# Side-chain swaps in a minibinder against an ABC transporter ATP-binding protein

The target was the ATP-binding protein of an ABC transporter from Lactobacillales.

Target sequence: MNKEPLVQVTHADKVFQSRNWRGQTTQVHAVNDISLTIYKGETLGLVGESGSGKTTLGRGILQLEPFTSGQVLFNGIDLQHATASQKHTLSQEMQIIFQDPYSALNPQMTALELVMEPLFRESKASAKEKALALLTTVGISGADVHKYPKAFSGGQRQRIGIARAVVGQPKFILCDEPTSALDVSIQAQIMALLVRLQKEYALSYLFISHDLSVIRHISDRIAVMYQGQLVELAPTNDLFEHPQHAYTKKLLAAAPIADPKLARQQLQQPIHQEPIQLTTDFQWQEVRPNHFVRSDHHVS

Starting minibinder sequence: MRRRRLNFELTPEEAQDILNFFRFFSDSPEQDRVVDRVEREGPTRENLNEVLDVFPDEQVANMFRTVFLLVRGPELLEEFLRQ

Co-folded model of the target and the binder:
Amino acid sequence: MNKEPLVQVTHADKVFQSRNWRGQTTQVHAVNDISLTIYKGETLGLVGESGSGKTTLGRGILQLEPFTSGQVLFNGIDLQHATASQKHTLSQEMQIIFQDPYSALNPQMTALELVMEPLFRESKASAKEKALALLTTVGISGADVHKYPKAFSGGQRQRIGIARAVVGQPKFILCDEPTSALDVSIQAQIMALLVRLQKEYALSYLFISHDLSVIRHISDRIAVMYQGQLVELAPTNDLFEHPQHAYTKKLLAAAPIADPKLARQQLQQPIHQEPIQLTTDFQWQEVRPNHFVRSDHHVS
Amino acid sequence: MRRRRLNFELTPEEAQDILNFFRFFSDSPEQDRVVDRVEREGPTRENLNEVLDVFPDEQVANMFRTVFLLVRGPELLEEFLRQ
């Protein structure tokens, strides 16, 4: 069965210009010639160290931080040249779940009002019915629907933010470190919720996290970014069991692993100390089914 | 008297979205009256600015975020919020 594309990124670049305090101009190539596809109903995990360009890539797809060059198709529509009418429709089909929902939630609204707000085009009765059902699904019910954000735990506020992002029935959600502000004991519950909602509403996710165990749990495929570029893309199990790129191996070797089998494999692997250098002369090779690795040619 | 203003051209869909947002959250006779009038006239940039004047600043900011963030991007939102 052919998977149906939802998001298609082609040769995306994002370059920032900045000045330091002394007026010196620096150029940061935050996203460097990235092409990738996210399929309908899929979670694509996006990993890499801080500063690798993950958030910039995700926000570029949503047009929150438009790419300097390249193309983004969303459900076949070119986002960078969309008409005003297309943009209006697209704004209802894409959503973002932020790392800290407390800063994104209006403190003067109850949980019910917060989840109803995206449904402002509908009658209050219809919006209330939908919001109550979704709040129940995310574990907020009864008298709690009338409470304000300050009365909830961080995990409960994240559940409200998730409900708010889902209630309008988007097709695509950028999950930007959605569990990093939460206690570890709560993270598994939020991940299970996201998986359930994905299946129930046929959602597609781009999931950004620095936590490899989180990424492993939720992702169908994983893209690895280093210095603004993709270095590896694979089905989740293949990435963890058969990492190919030196950077990917470095990330996996540095991560705490709860799975005893993988922990033993990690301890038995040679420690890789060589510097990781990307060049302009490289190939993108399919080394296993659906497993792609960047191979850089180094001149000696 | 700090009052945020819509100072850019609106599409018909955007104007209707703004009106629908404030109808949804109207909860006083003054708010109802202004919203009802704008609905009868048809929403425009000019009469929607009169709607903004009768709602709390925080709710106006939330309207802008909800309606415009993914349509017009964060720069316009930041500019609007700085007013």

Every structure described here, and every gain, loss or lack of change in binding, was computed rather than measured.

## 1. Glu13→Arg and Leu70→Tyr

The starting design served as the first template, meaning the best design so far, on which each mutant was built. In the binder's first helix, Glu13, which lay against target His88, became arginine. In its fourth helix, Leu70, which touched target Leu64 and Ser91, became tyrosine.

Predicted affinity after these swaps stood far below that of the template, and both were dropped. Arg13 and Tyr70 touched the same target residues as their predecessors, so the contacts did not explain the loss. The reversed charge or the bulkier ring may have been responsible.

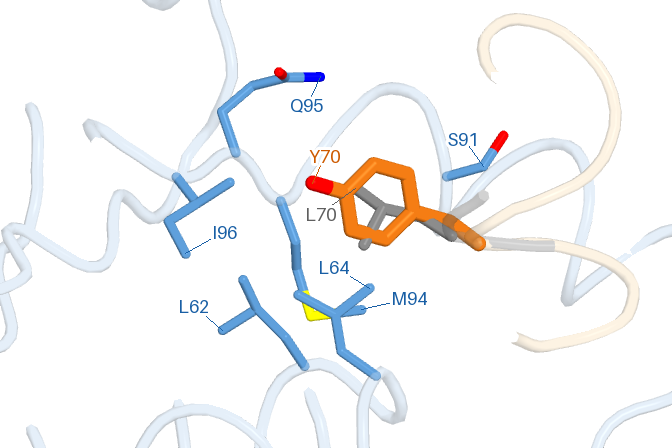
Leu70→Tyr, with the old side chain in gray, the new one in orange, and target residues including Leu64, Ser91 and Gln95 in blue. Dashes in these pictures mark polar contacts in a single prediction; the discussion ignores those that don't recur across predictions.

## 2. Asn20→His and Phe24→Trp

Both swaps fell in the binder's first helix. Asn20 had touched target Phe120, while Phe24 had nestled among target Met116, Phe120, Lys124 and Ala127, with a backbone hydrogen bond to Lys124.

Introducing the pair into the binder sharply lowered its computed affinity, and the template stayed as it was. His20 still met Phe120, and Trp24 kept the old partners while reaching target Leu119. Binder Asn62 also gained a hydrogen bond to target Glu117. Added contacts therefore did not guarantee a better design. One or both larger side chains may have fitted poorly around Phe120.

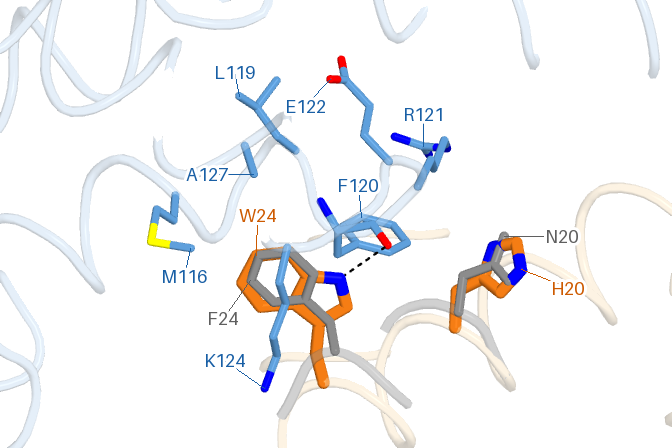
Asn20→His and Phe24→Trp, shown with target Met116, Leu119, Phe120, Lys124 and Ala127.

## 3. Asn20→Asp and Glu58→Met

Binder Asn20, beside target Phe120, became the similarly sized but negatively charged aspartate. Glu58, in the fourth helix, had only grazed target Asn106 and Gln108 and became methionine.

For this mutant, the modelled strength of binding grew, and it became the template. Asp20 stayed against Phe120, while Met58 settled onto Asn106 and Pro107 in a target loop. A flexible nonpolar chain plausibly suited the proline ring better than a carboxylate did. The swaps came together, however, so neither could be credited alone.

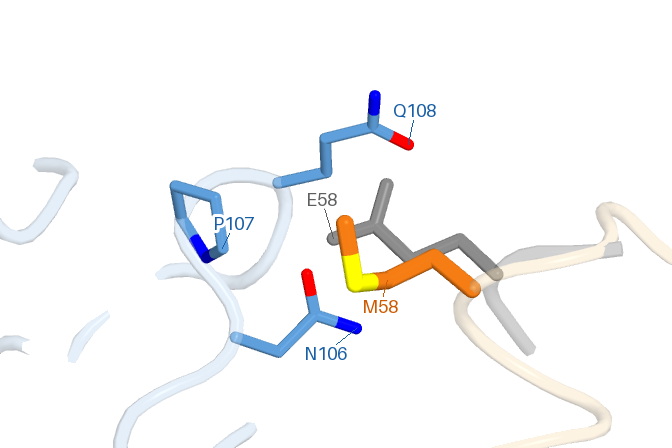
Glu58→Met beside target Asn106, Pro107 and Gln108.

## 4. Phe21→Tyr

Phe21, in the binder's first helix, had rested against target Glu117 and Phe120. The swap added a hydroxyl to the tip of its ring.

The Phe21→Tyr swap boosted predicted affinity and was carried forward. Tyr21 preserved the ring's contacts and formed a hydrogen bond to Glu117, and elsewhere binder Met58 came to touch target Gln108. The likely reason for the gain was that the hydroxyl supplied a donor to a nearby carboxylate without sacrificing the aromatic contact with Phe120.

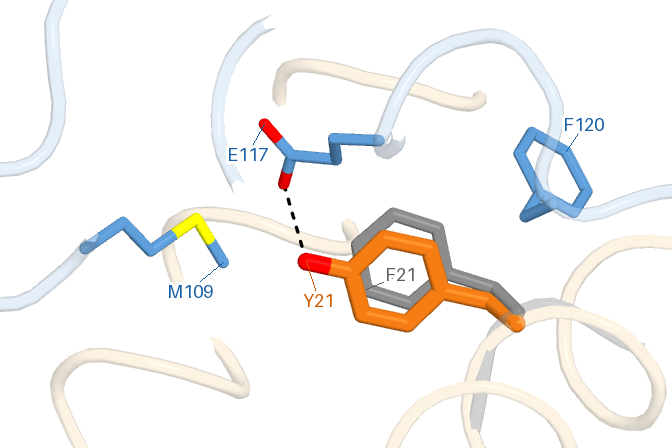
Phe21→Tyr with target Met109, Glu117 and Phe120.

## 5. Asn62→Phe

In the template, Asn62 of the fourth helix touched target Asn106 and was hydrogen-bonded to it. Phenylalanine replaced this small amide with a large nonpolar ring.

Introducing Asn62→Phe was predicted to leave binding essentially intact, and the swap was not adopted. Phe62 lost the hydrogen bond but spread across target Ala104, Leu105, Asn106 and Pro107. The broader contact may have roughly repaid the lost polar interaction.

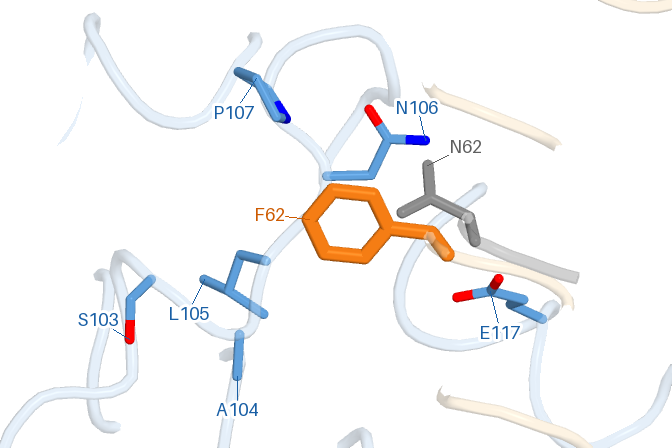
Asn62→Phe alongside target Ser103 through Pro107 and Glu117.

## 6. Phe25→Tyr

Phe25, in the binder's first helix, had lain against target Met109 and Glu117. This swap also added a hydroxyl to a ring.

Computed affinity after Phe25→Tyr stood about level with that of the template, which kept phenylalanine. Tyr25 touched Glu117 without bonding to it and no longer met Met109. Elsewhere, binder Glu13 reached target Ser85, while binder Asn62 lost its close fit against target Asn106. A hydroxyl near a carboxylate apparently offered little unless it was placed to make a hydrogen bond.

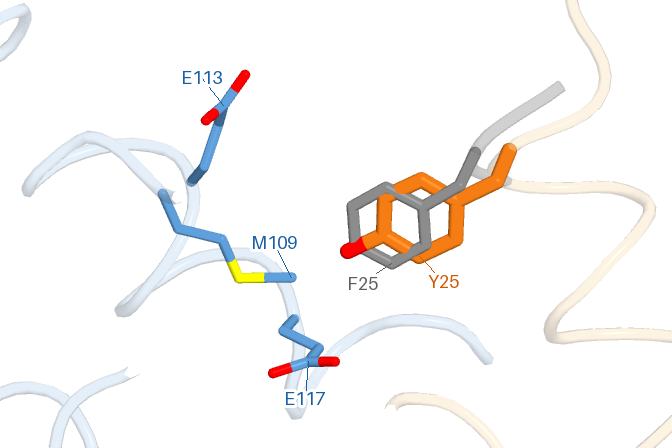
Phe25→Tyr near target Met109, Glu113 and Glu117.

## 7. Gln59→Arg

Gln59, in the binder's fourth helix, had made only glancing contact with target Met109. Arginine brought extra length and a positive charge.

Introducing Gln59→Arg into the binder kept its expected affinity about the same, and the template was unchanged. Arg59 merely brushed Met109 and target Glu117. No salt bridge appeared, so the opposite charges probably did not engage closely enough to matter.

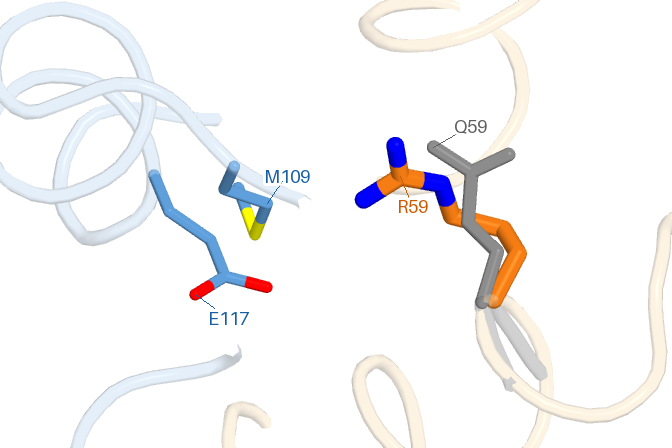
Gln59→Arg with target Met109 and Glu117.

## 8. Arg45→Glu

Arg45 sat in the binder's third helix and had no lasting contact with the target. The swap reversed its charge.

For the Arg45→Glu mutant, the predicted strength of binding persisted, and the template retained arginine. Glu45 found no stable partner on the target either. The position presumably lay too far from the interface for its charge to count.

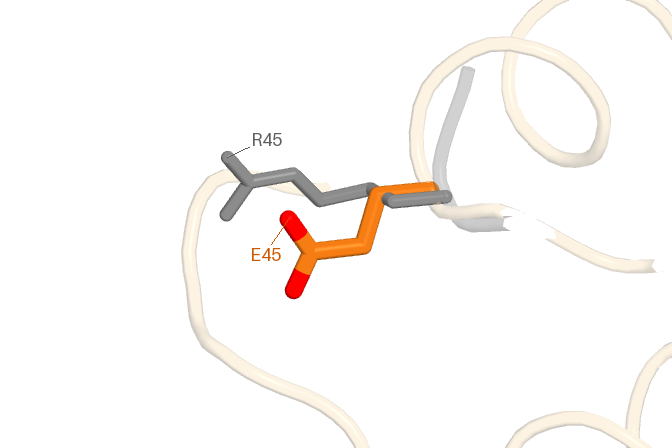
Arg45→Glu, with no target residue near enough to be drawn.

## 9. Tyr21→Lys

Binder Tyr21 had been hydrogen-bonded to target Glu117, with its ring against that residue and target Phe120. Lysine put a flexible, positively charged chain in its place.

The Tyr21→Lys swap severely compromised modelled affinity and was discarded. The mutant could not be placed reliably on the target, so no new contacts could be described. Lysine can pair with glutamate in principle, but that possibility apparently did not make up for a rigid ring that both met Phe120 and held a donor in position.

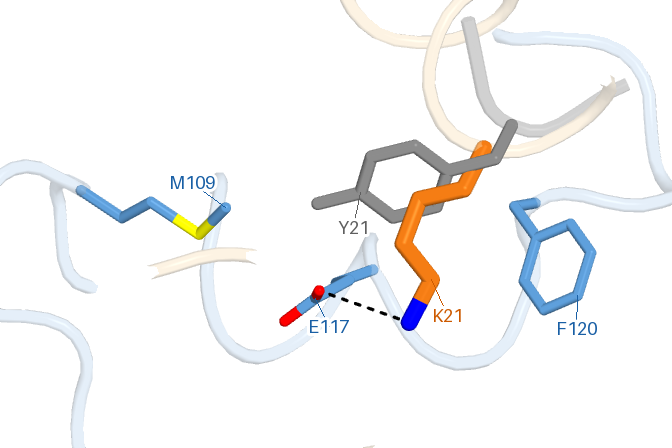
Tyr21→Lys, drawn with target Met109, Glu117 and Phe120.

## 10. Phe24→Tyr and Asn62→His

Binder Phe24, surrounded by target Met116, Phe120, Lys124 and Ala127, became tyrosine. Binder Asn62, the hydrogen-bond partner of target Asn106, became histidine.

Introducing both swaps was predicted to lower binding, and neither was kept. Tyr24 retained the backbone hydrogen bond to Lys124 but lost contact with Met116. His62 touched target Leu105 and Asn106 without the former hydrogen bond. Meanwhile, binder Arg65 reached target Ala104, and binder Leu69 shifted from target Leu64 to Phe98. A hydroxyl may have been unwelcome in the largely nonpolar site around position 24, although the histidine could also have contributed.

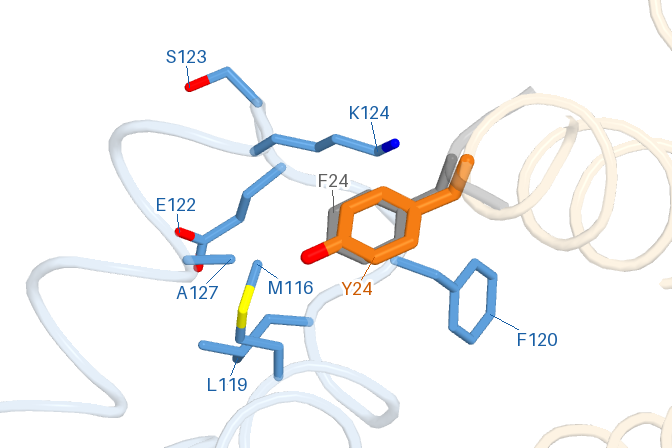
Phe24→Tyr among target residues including Met116, Phe120, Lys124 and Ala127.

## 11. Asn62→Ser

Binder Asn62, still touching and hydrogen-bonded to target Asn106 in the template, was shortened to serine.

Predicted affinity after Asn62→Ser stood above that of the template, and this mutant took its place. Ser62 remained against Asn106 but now made its hydrogen bond to target Glu117. Contacts also appeared between binder Gln59 and target Met109, binder Arg65 and target Ala104, and binder Glu13 and target Ser85. The short side chain may have let the fourth helix sit more snugly while offering Glu117 another donor.

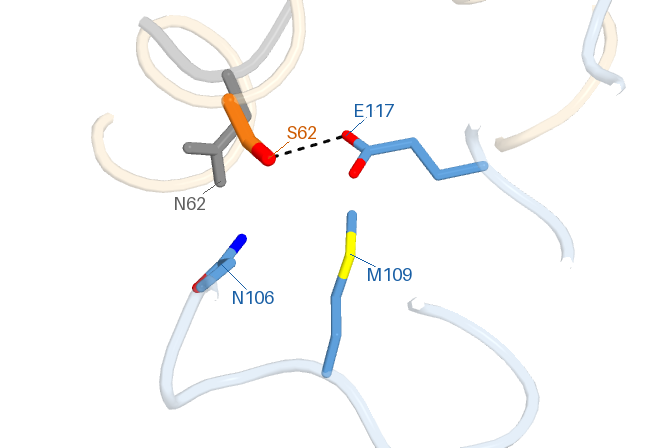
Asn62→Ser with target Asn106, Met109 and Glu117.

## 12. Met58→Glu and Thr66→Gln

Both swaps lay in the binder's fourth helix. Met58, which had covered target Pro107 and Gln108, reverted to glutamate. Thr66 had touched target Glu117 and Phe120 and formed hydrogen bonds to Glu117 and target Arg164.

Introducing the pair into the binder kept its computed affinity roughly unchanged, so the template stood. Glu58 met target Asn106 and Gln108. Gln66 lost the hydrogen bonds but lay along target Glu117, Pro118 and Phe120. Binder Gln59, Arg65 and Leu69 lost their respective contacts with target Met109, Ala104 and Phe98. The contacts did not readily explain the level result: each swap may have mattered little, or their effects may have cancelled.

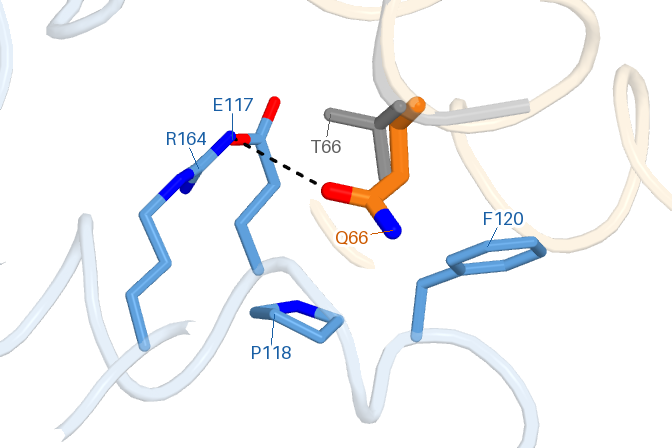
Thr66→Gln beside target Glu117, Pro118, Phe120 and Arg164.

## 13. Glu13→Met

Glu13, in the binder's first helix, had leaned against Ser85 and His88 on a target helix. Methionine removed the charge while keeping a similar length.

The Glu13→Met swap spared predicted affinity but brought no clear gain, and it was not carried forward. Met13 touched the same residues, which suggested that this contact did not depend on a negative charge.

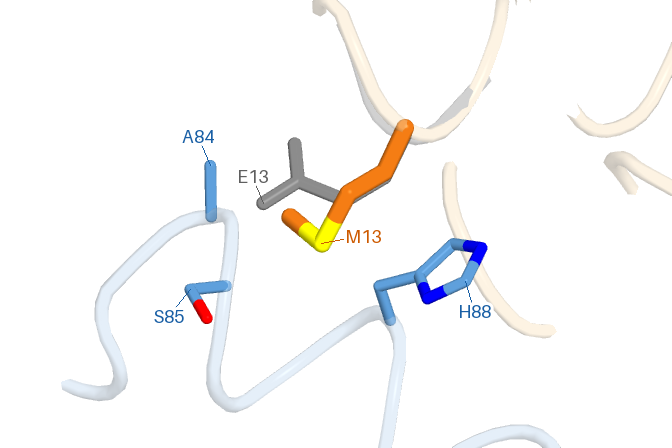
Glu13→Met next to target Ala84, Ser85 and His88.

## 14. Asp20→Ala and Thr66→Gln

Binder Asp20, which had touched target Phe120, was trimmed to alanine. Binder Thr66, hydrogen-bonded to target Glu117 and Arg164, again became glutamine.

Introducing these swaps was expected to leave binding about intact, and the template was retained. Ala20 still reached Phe120, and Gln66 again gave up the hydrogen bonds while adding contact with target Pro118. Binder Arg65 parted from target Ala104, and binder Val67 from Phe120. Neither the aspartate's charge nor the threonine's bonds seemed indispensable, though compensation between the swaps remained possible.

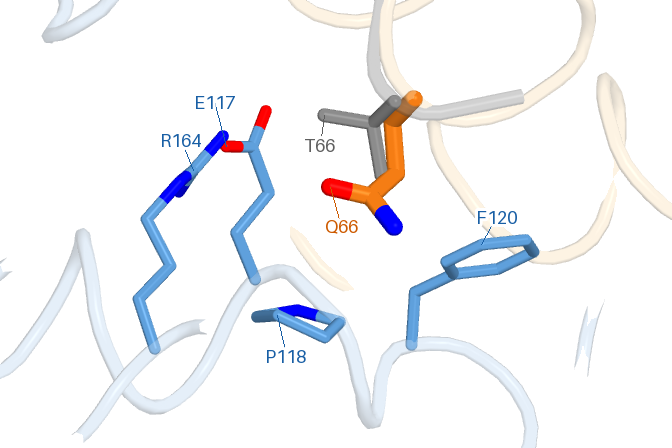
Thr66→Gln with target Glu117, Pro118, Phe120 and Arg164.

## The best design and what the target favored

The best design was mutant 11, which carried Asn20→Asp, Phe21→Tyr, Glu58→Met and Asn62→Ser. Its predicted binding was far better than that of the starting design, and its interface was modelled with confidence.

Final sequence: MRRRRLNFELTPEEAQDILDYFRFFSDSPEQDRVVDRVEREGPTRENLNEVLDVFPDMQVASMFRTVFLLVRGPELLEEFLRQ

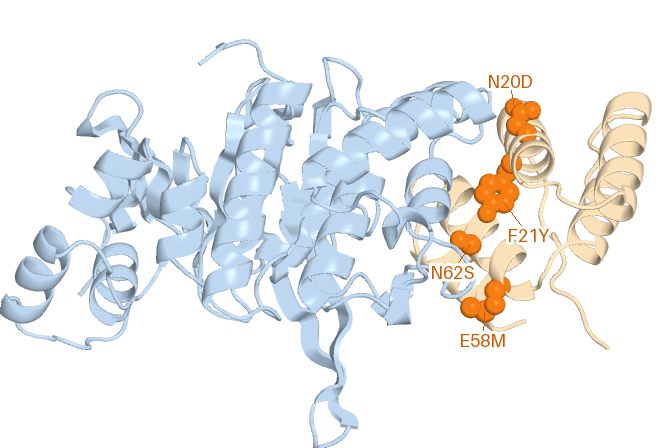
The whole final complex, with the target in pale blue, the binder in pale orange and the side chains that differ from the start as orange spheres.

The binder's first and fourth helices carried most of the interface, which centered on target Glu117 and Phe120. Binder Tyr21, Ser62 and Thr66 were hydrogen-bonded to Glu117, while Asp17, Asp20, Tyr21, Phe24, Thr66 and Val67 surrounded Phe120. Asp17, which was never varied, also formed a hydrogen bond to target His88 and a salt bridge with target Arg121. Binder Leu69, Leu70 and Pro74 gave target Leu64 a nonpolar surface to rest on.

The predictions most clearly favored neutral hydroxyl donors aimed at target Glu117: an aromatic one at binder position 21 and a small one at 62. They also favored Asp20 and Met58 as a pair, though neither was shown to be essential, and they supported keeping the nonpolar Phe24 and Leu70. Methionine at 13, tyrosine at 25, glutamate at 45 and arginine at 59 were tolerated without benefit.

Above all, the predictions argued against replacing the ring at binder position 21 with lysine. They also disfavored every mutant that enlarged Phe24 or Leu70, although the accompanying Arg13, His20 or His62 may have caused some or all of each loss.